Scientist: The target is a glutaredoxin family protein from Micrococcaceae, possibly just one domain of it: MSDHVHVEVLTKPGCHLCAEALATTEAACAEFGLSYTETNIENDAALLTQFAEEIPVLRINGTVRDFWKFDPARLRRLLAEATGPSAGR

The starting binder is a nanobody: QVQLVESGGGSVQAGGSLRLSCAASGKTDSIEIYGWFRQAPGKEREGVAALHADNGYTYYADSVKGRFTVSLDNAKNTVYLQMNSLKPEDTALYYCAALTDDGETATSGDDNFYWGQGTQVTVSA

How does it sit?

Colleague: Every structure and outcome here comes from a prediction model, and none is measured. Numbering runs sequentially along each chain, without an antibody scheme.

The binder covers the target's strand from T63 to F67 and the loop after it. Binder residues I33, A50, L99 and F113 gather around target F67, while CDR2 lies along target W68, K69 and D71. Binder E32 forms salt bridges with target R65 and R74, and binder D54 with target R77. The framework reaches target E53 and E54.

Scientist: If we change G to S at position 109, in CDR3, does binding suffer?

Colleague: No, it is predicted to hold steady. The glycine only grazes target G62 and V64, and the serine grazes Q50 and G62. So peripheral a position probably has little use for a hydroxyl. The parent sequence, our best design so far, stays as it is.

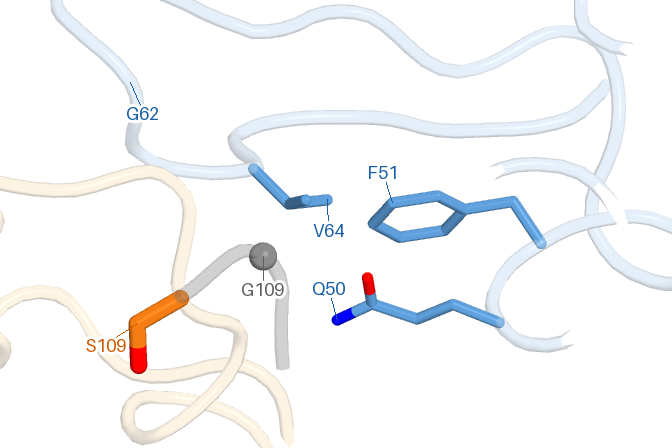
G to S at binder position 109, with the old residue in gray, the new in orange, and target Q50, F51, G62 and V64 in blue. Throughout, dashed lines are the polar contacts of just the one model drawn; the text counts only contacts that most of the models share.

Scientist: Can I order A to G at position 50, in CDR2, without worrying about losing binding?

Colleague: Yes, predicted binding is about the same. The alanine's methyl rests against target F67 and W68, whereas glycine makes no lasting contact. Binder F37 also loses target W68 and binder Y57 loses target K69, but binder R45 gains a salt bridge with target E53. These changes may offset each other. We keep alanine.

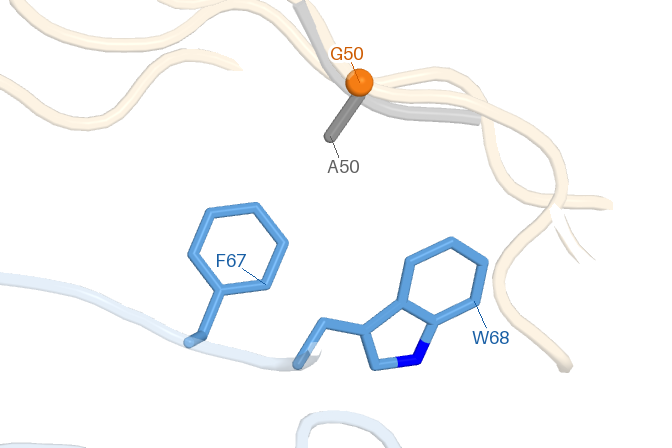
A to G at binder position 50, beside target F67 and W68.

Scientist: Does the mutant with L to K at position 99, in CDR3, retain less affinity than the parent sequence?

Colleague: Yes, it is predicted to retain less. Leucine lies against target V64, R65 and F67, and with lysine the model cannot place the binder reliably. A positive charge is probably unwelcome on a largely nonpolar patch beside an arginine. Leucine stays.

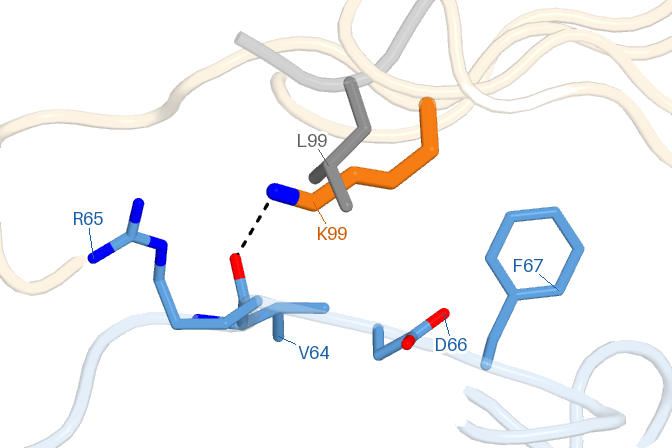
L to K at binder position 99, with target V64, R65, D66 and F67.

Scientist: Would binding suffer with D to E at position 110, also in CDR3?

Colleague: No, it should hold steady in the model. The aspartate touches and hydrogen-bonds to target Q50, while the longer glutamate finds no regular partner. That bond seems to contribute little, perhaps because water can replace it. The parent sequence is unchanged.

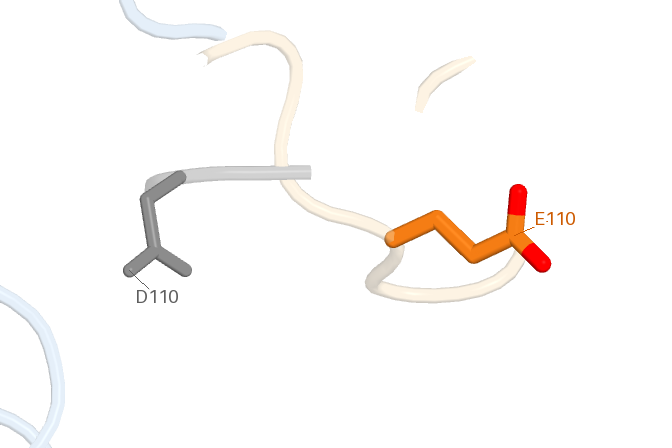
D to E at binder position 110, with the old binder laid onto the new pose and no target residue near enough to draw.

Scientist: Can I safely order A to W at position 50?

Colleague: No, predicted binding drops. Where alanine fits against target F67 and W68, tryptophan leaves the binding arrangement uncertain. Since glycine is tolerated, I infer that this space takes a small residue but has no room for a double ring. Alanine stays.

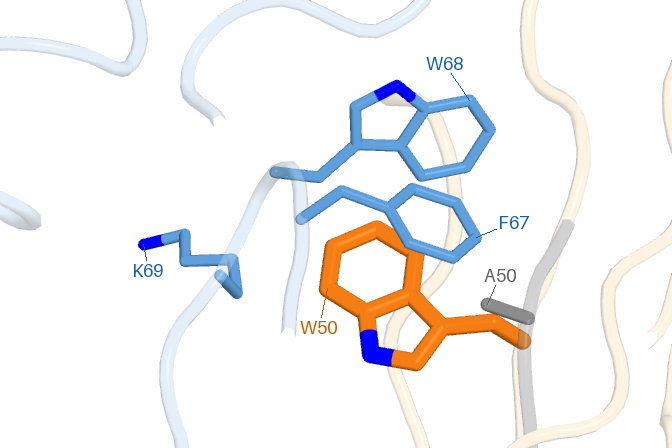
A to W at binder position 50, near target F67, W68 and K69.

Scientist: Does a mutant with E to D at position 32, in CDR1, and D to Y at position 110 retain less affinity?

Colleague: No, its computed affinity is about the same. The shorter acid at 32 keeps the salt bridges to target R65 and R74. Tyrosine at 110 trades the hydrogen bond to target Q50 for packing against Q50 and F51, and binder H52 gains a hydrogen bond to target D66. Either acid seems able to serve the arginines, though the two substitutions could mask each other. Neither is kept.

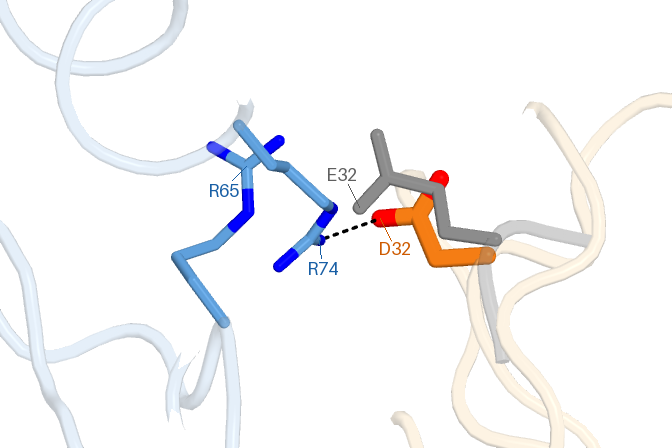
E to D at binder position 32, with target R65 and R74.

Scientist: If we make G to P at position 103, in CDR3, does binding suffer?

Colleague: No, it is actually predicted to improve. Glycine has no consistent contact, and proline only brushes target T63. Binder D110 even moves near target E54, a like charge, so the contacts don't explain the gain. Proline restricts the backbone and may steady the loop. This mutant becomes the parent sequence.

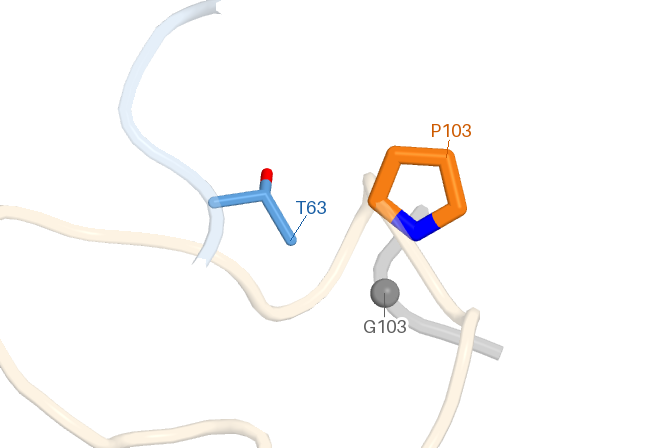
G to P at binder position 103, near target T63.

Scientist: Can I order F to A at position 113, in CDR3, without losing binding?

Colleague: No, predicted binding falls sharply. The phenylalanine ring covers target V64 and F67, and with alanine the model settles on no dependable complex. A methyl probably leaves a gap in the hydrophobic center of the interface. We keep phenylalanine.

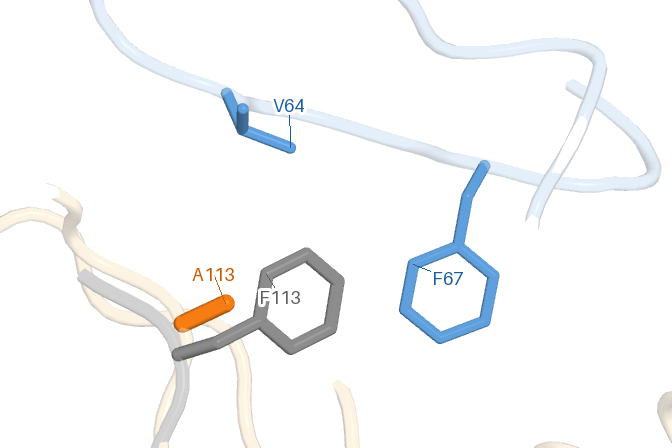
F to A at binder position 113, with target V64 and F67.

Scientist: Does I to S at position 33, in CDR1, leave less affinity than the parent sequence has?

Colleague: Yes, less is predicted. Isoleucine sits against target D66 and F67, and the serine mutant has no well-defined placement. Serine may simply be too short to reach those residues. It is not carried forward.

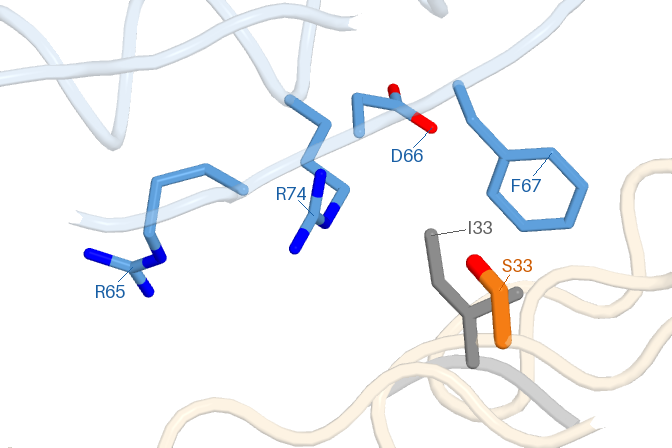
I to S at binder position 33, with target R65, D66, F67 and R74.

Scientist: Would Y to R at position 57, in CDR2, hurt binding?

Colleague: No, the model expects binding to improve. In the parent sequence, tyrosine merely leans on target D71. Arginine forms a salt bridge with it, and that charge pairing plausibly drives the gain. Binder Y59 now hydrogen-bonds to D71 while binder N55 stops doing so, and binder E44 pairs with target K12. Some packing on target W68 and L17 is lost. R57 joins the parent sequence.

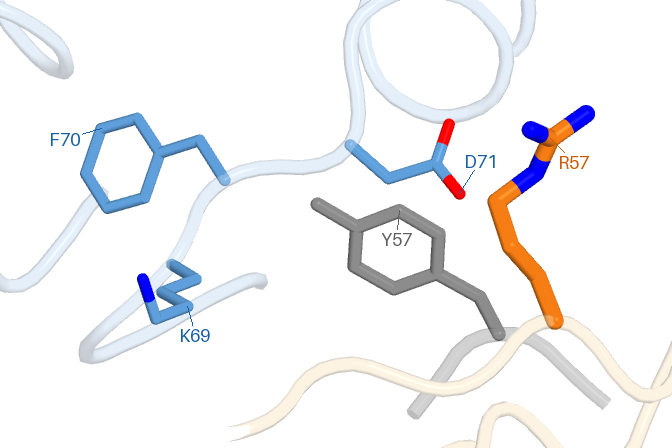
Y to R at binder position 57, with target K69, F70 and D71.

Scientist: Can I order H to Y at position 52, also in CDR2, without worrying about binding?

Colleague: Yes, predicted binding improves. Histidine rests only on target D71. Tyrosine spreads across target D66, D71 and R74, and hydrogen-bonds to D66 and the backbone of K69. The larger ring seems to fill this site better, though this mutant cannot separate packing from hydrogen bonding. We carry Y52 forward.

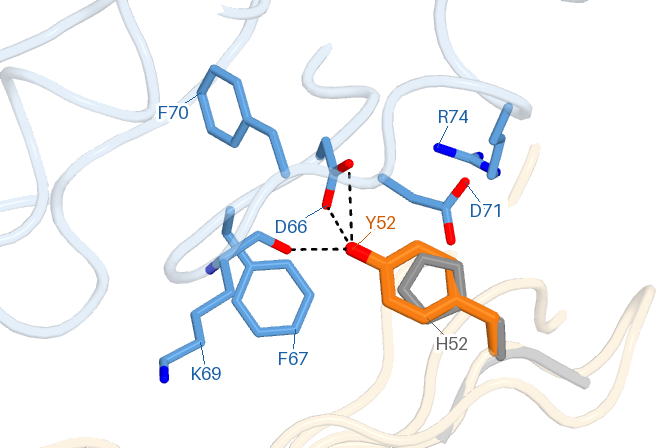
H to Y at binder position 52, with target D66, F67, K69, F70, D71 and R74.

Scientist: Does a mutant with D to S at position 101 and D to T at position 111, both in CDR3, retain less affinity?

Colleague: No, it is predicted to hold more. The aspartates only skim the target, D101 at R65 and D111 at Q50, and neither replacement makes a persistent contact. Binder W115 gains packing on target E53, while binder A106 leaves target T63. Shedding negative charge may help near the target's acidic E53 and E54, but the contacts give no clear explanation, and neither substitution can be credited alone. Both enter the parent sequence.

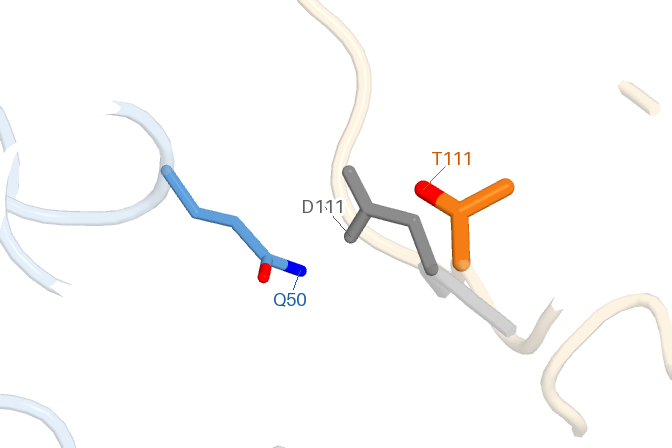
D to T at binder position 111, near target Q50.

Scientist: If we make D to Y at position 54, in CDR2, does binding suffer?

Colleague: Yes, it suffers in the prediction. The aspartate now forms salt bridges with target R74 and R77. Tyrosine gives these up to lie against target D66, D71 and R74, hydrogen-bonding to D66. The whole binder shifts: its F37 leaves target F67, and its E44 and R45 lose their salt bridges to target K12 and E53. The new contacts apparently cannot repay those losses, so aspartate stays.

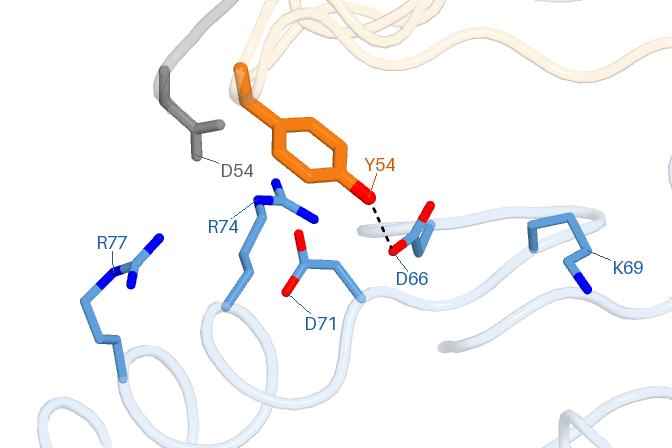
D to Y at binder position 54, with target D66, K69, D71, R74 and R77.

Scientist: Can I order L to W at position 99 without risking binding?

Colleague: No, a large drop is predicted. Leucine's fit against target V64, R65 and F67 gives way to a complex the model cannot pin down. Tryptophan is hydrophobic but probably too bulky. Together with the lysine mutant, this suggests the spot needs a nonpolar side chain of moderate size. Leucine remains.

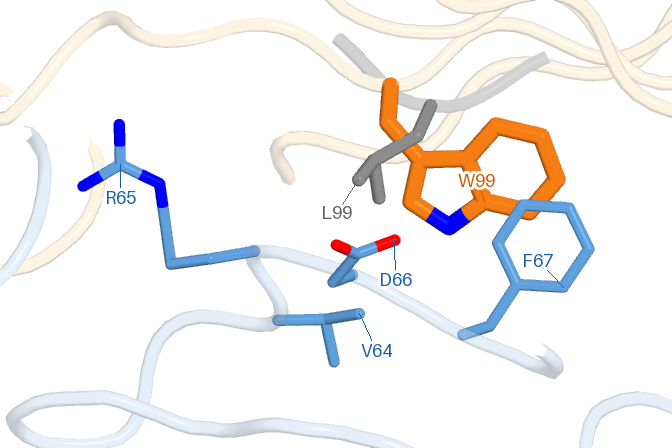
L to W at binder position 99, with target V64, R65, D66 and F67.

Scientist: Does going back from Y to H at position 52 leave less affinity?

Colleague: Yes, the computed affinity is lower. Histidine again touches only target D71, losing the packing on D66 and R74 and the hydrogen bonds to D66 and K69. The backbone of binder Y60 also lets go of target K69, and binder W115 leaves target E53. This supports the value of the larger ring, and the parent sequence keeps it.

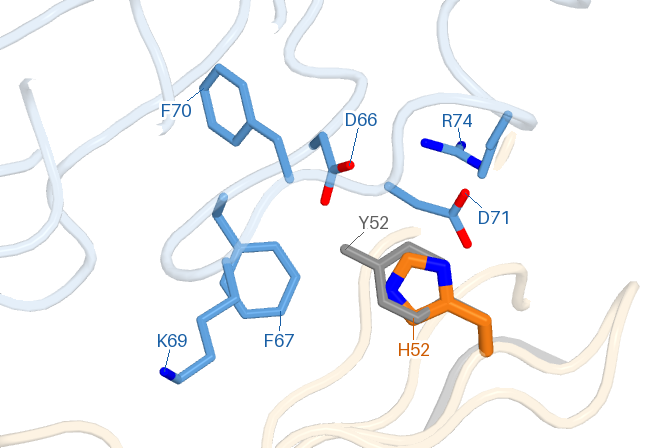
Y to H at binder position 52, with target D66, F67, K69, F70, D71 and R74.

Scientist: Would binding suffer with I to K at position 33 together with Y to F at position 52?

Colleague: No, it is predicted to improve. Isoleucine packs against target D66, F67 and R74. Lysine keeps the F67 contact, forms a salt bridge with D66, and hydrogen-bonds to the backbone of F67 and K69. Phenylalanine retains tyrosine's packing on target D66, D71 and R74 but loses its hydrogen bonds, and binder Y60 loses its backbone bond to target K69.

Lysine, which has the reach that serine lacks, seems to take over the polar work of tyrosine's hydroxyl. Neither substitution is tested alone, so the credit goes to the pair, and both are kept.

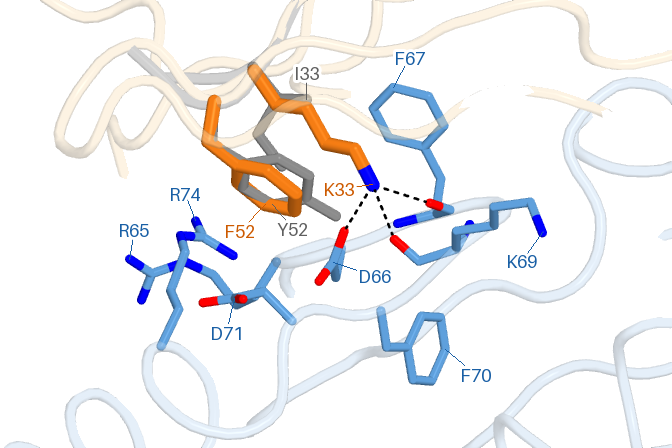
I to K at binder position 33 and Y to F at position 52, with target R65, D66, F67, K69, F70, D71 and R74.

Scientist: Which design comes out best overall?

Colleague: That double mutant, which carries K33, F52, R57, S101, P103 and T111. Its predicted binding is far better than the starting design's, and the model is confident about its interface.

Its sequence is: QVQLVESGGGSVQAGGSLRLSCAASGKTDSIEKYGWFRQAPGKEREGVAALFADNGRTYYADSVKGRFTVSLDNAKNTVYLQMNSLKPEDTALYYCAALTSDPETATSGDTNFYWGQGTQVTVSA

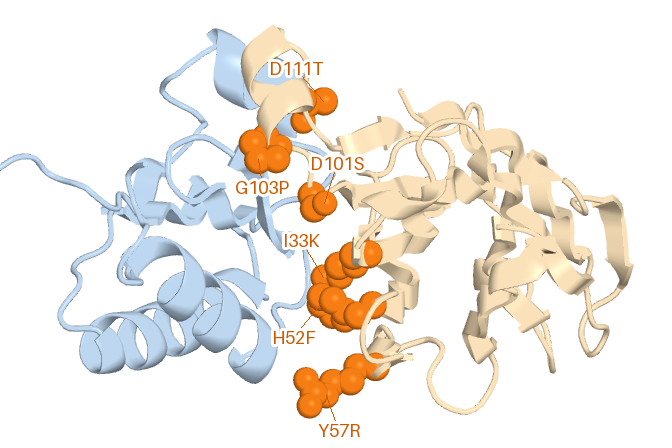
The final complex, with the target in pale blue, the binder in pale orange, and the side chains that differ from the start as orange spheres.

Scientist: So what does this target want from a binder?

Colleague: The predictions favor a closely fitted hydrophobic center on target V64 and F67, with leucine at binder position 99, a phenylalanine ring at 113, and a small residue at 50 beside target W68.

Around that center, they favor complementary charges. Binder R57 meets target D71, and acids at binder 32 and 54 meet target R65, R74 and R77. Binder K33 meets target D66, favored in combination with F52, whose ring spans target D66, D71 and R74. In CDR3, they prefer proline at 103 and the neutral pair S101 and T111, while 109 and 110 tolerate the changes tried.

They argue against tryptophan at 50 or 99, lysine at 99, shrinking 33 or 113, returning to histidine at 52, and trading the acid at 54 for tyrosine.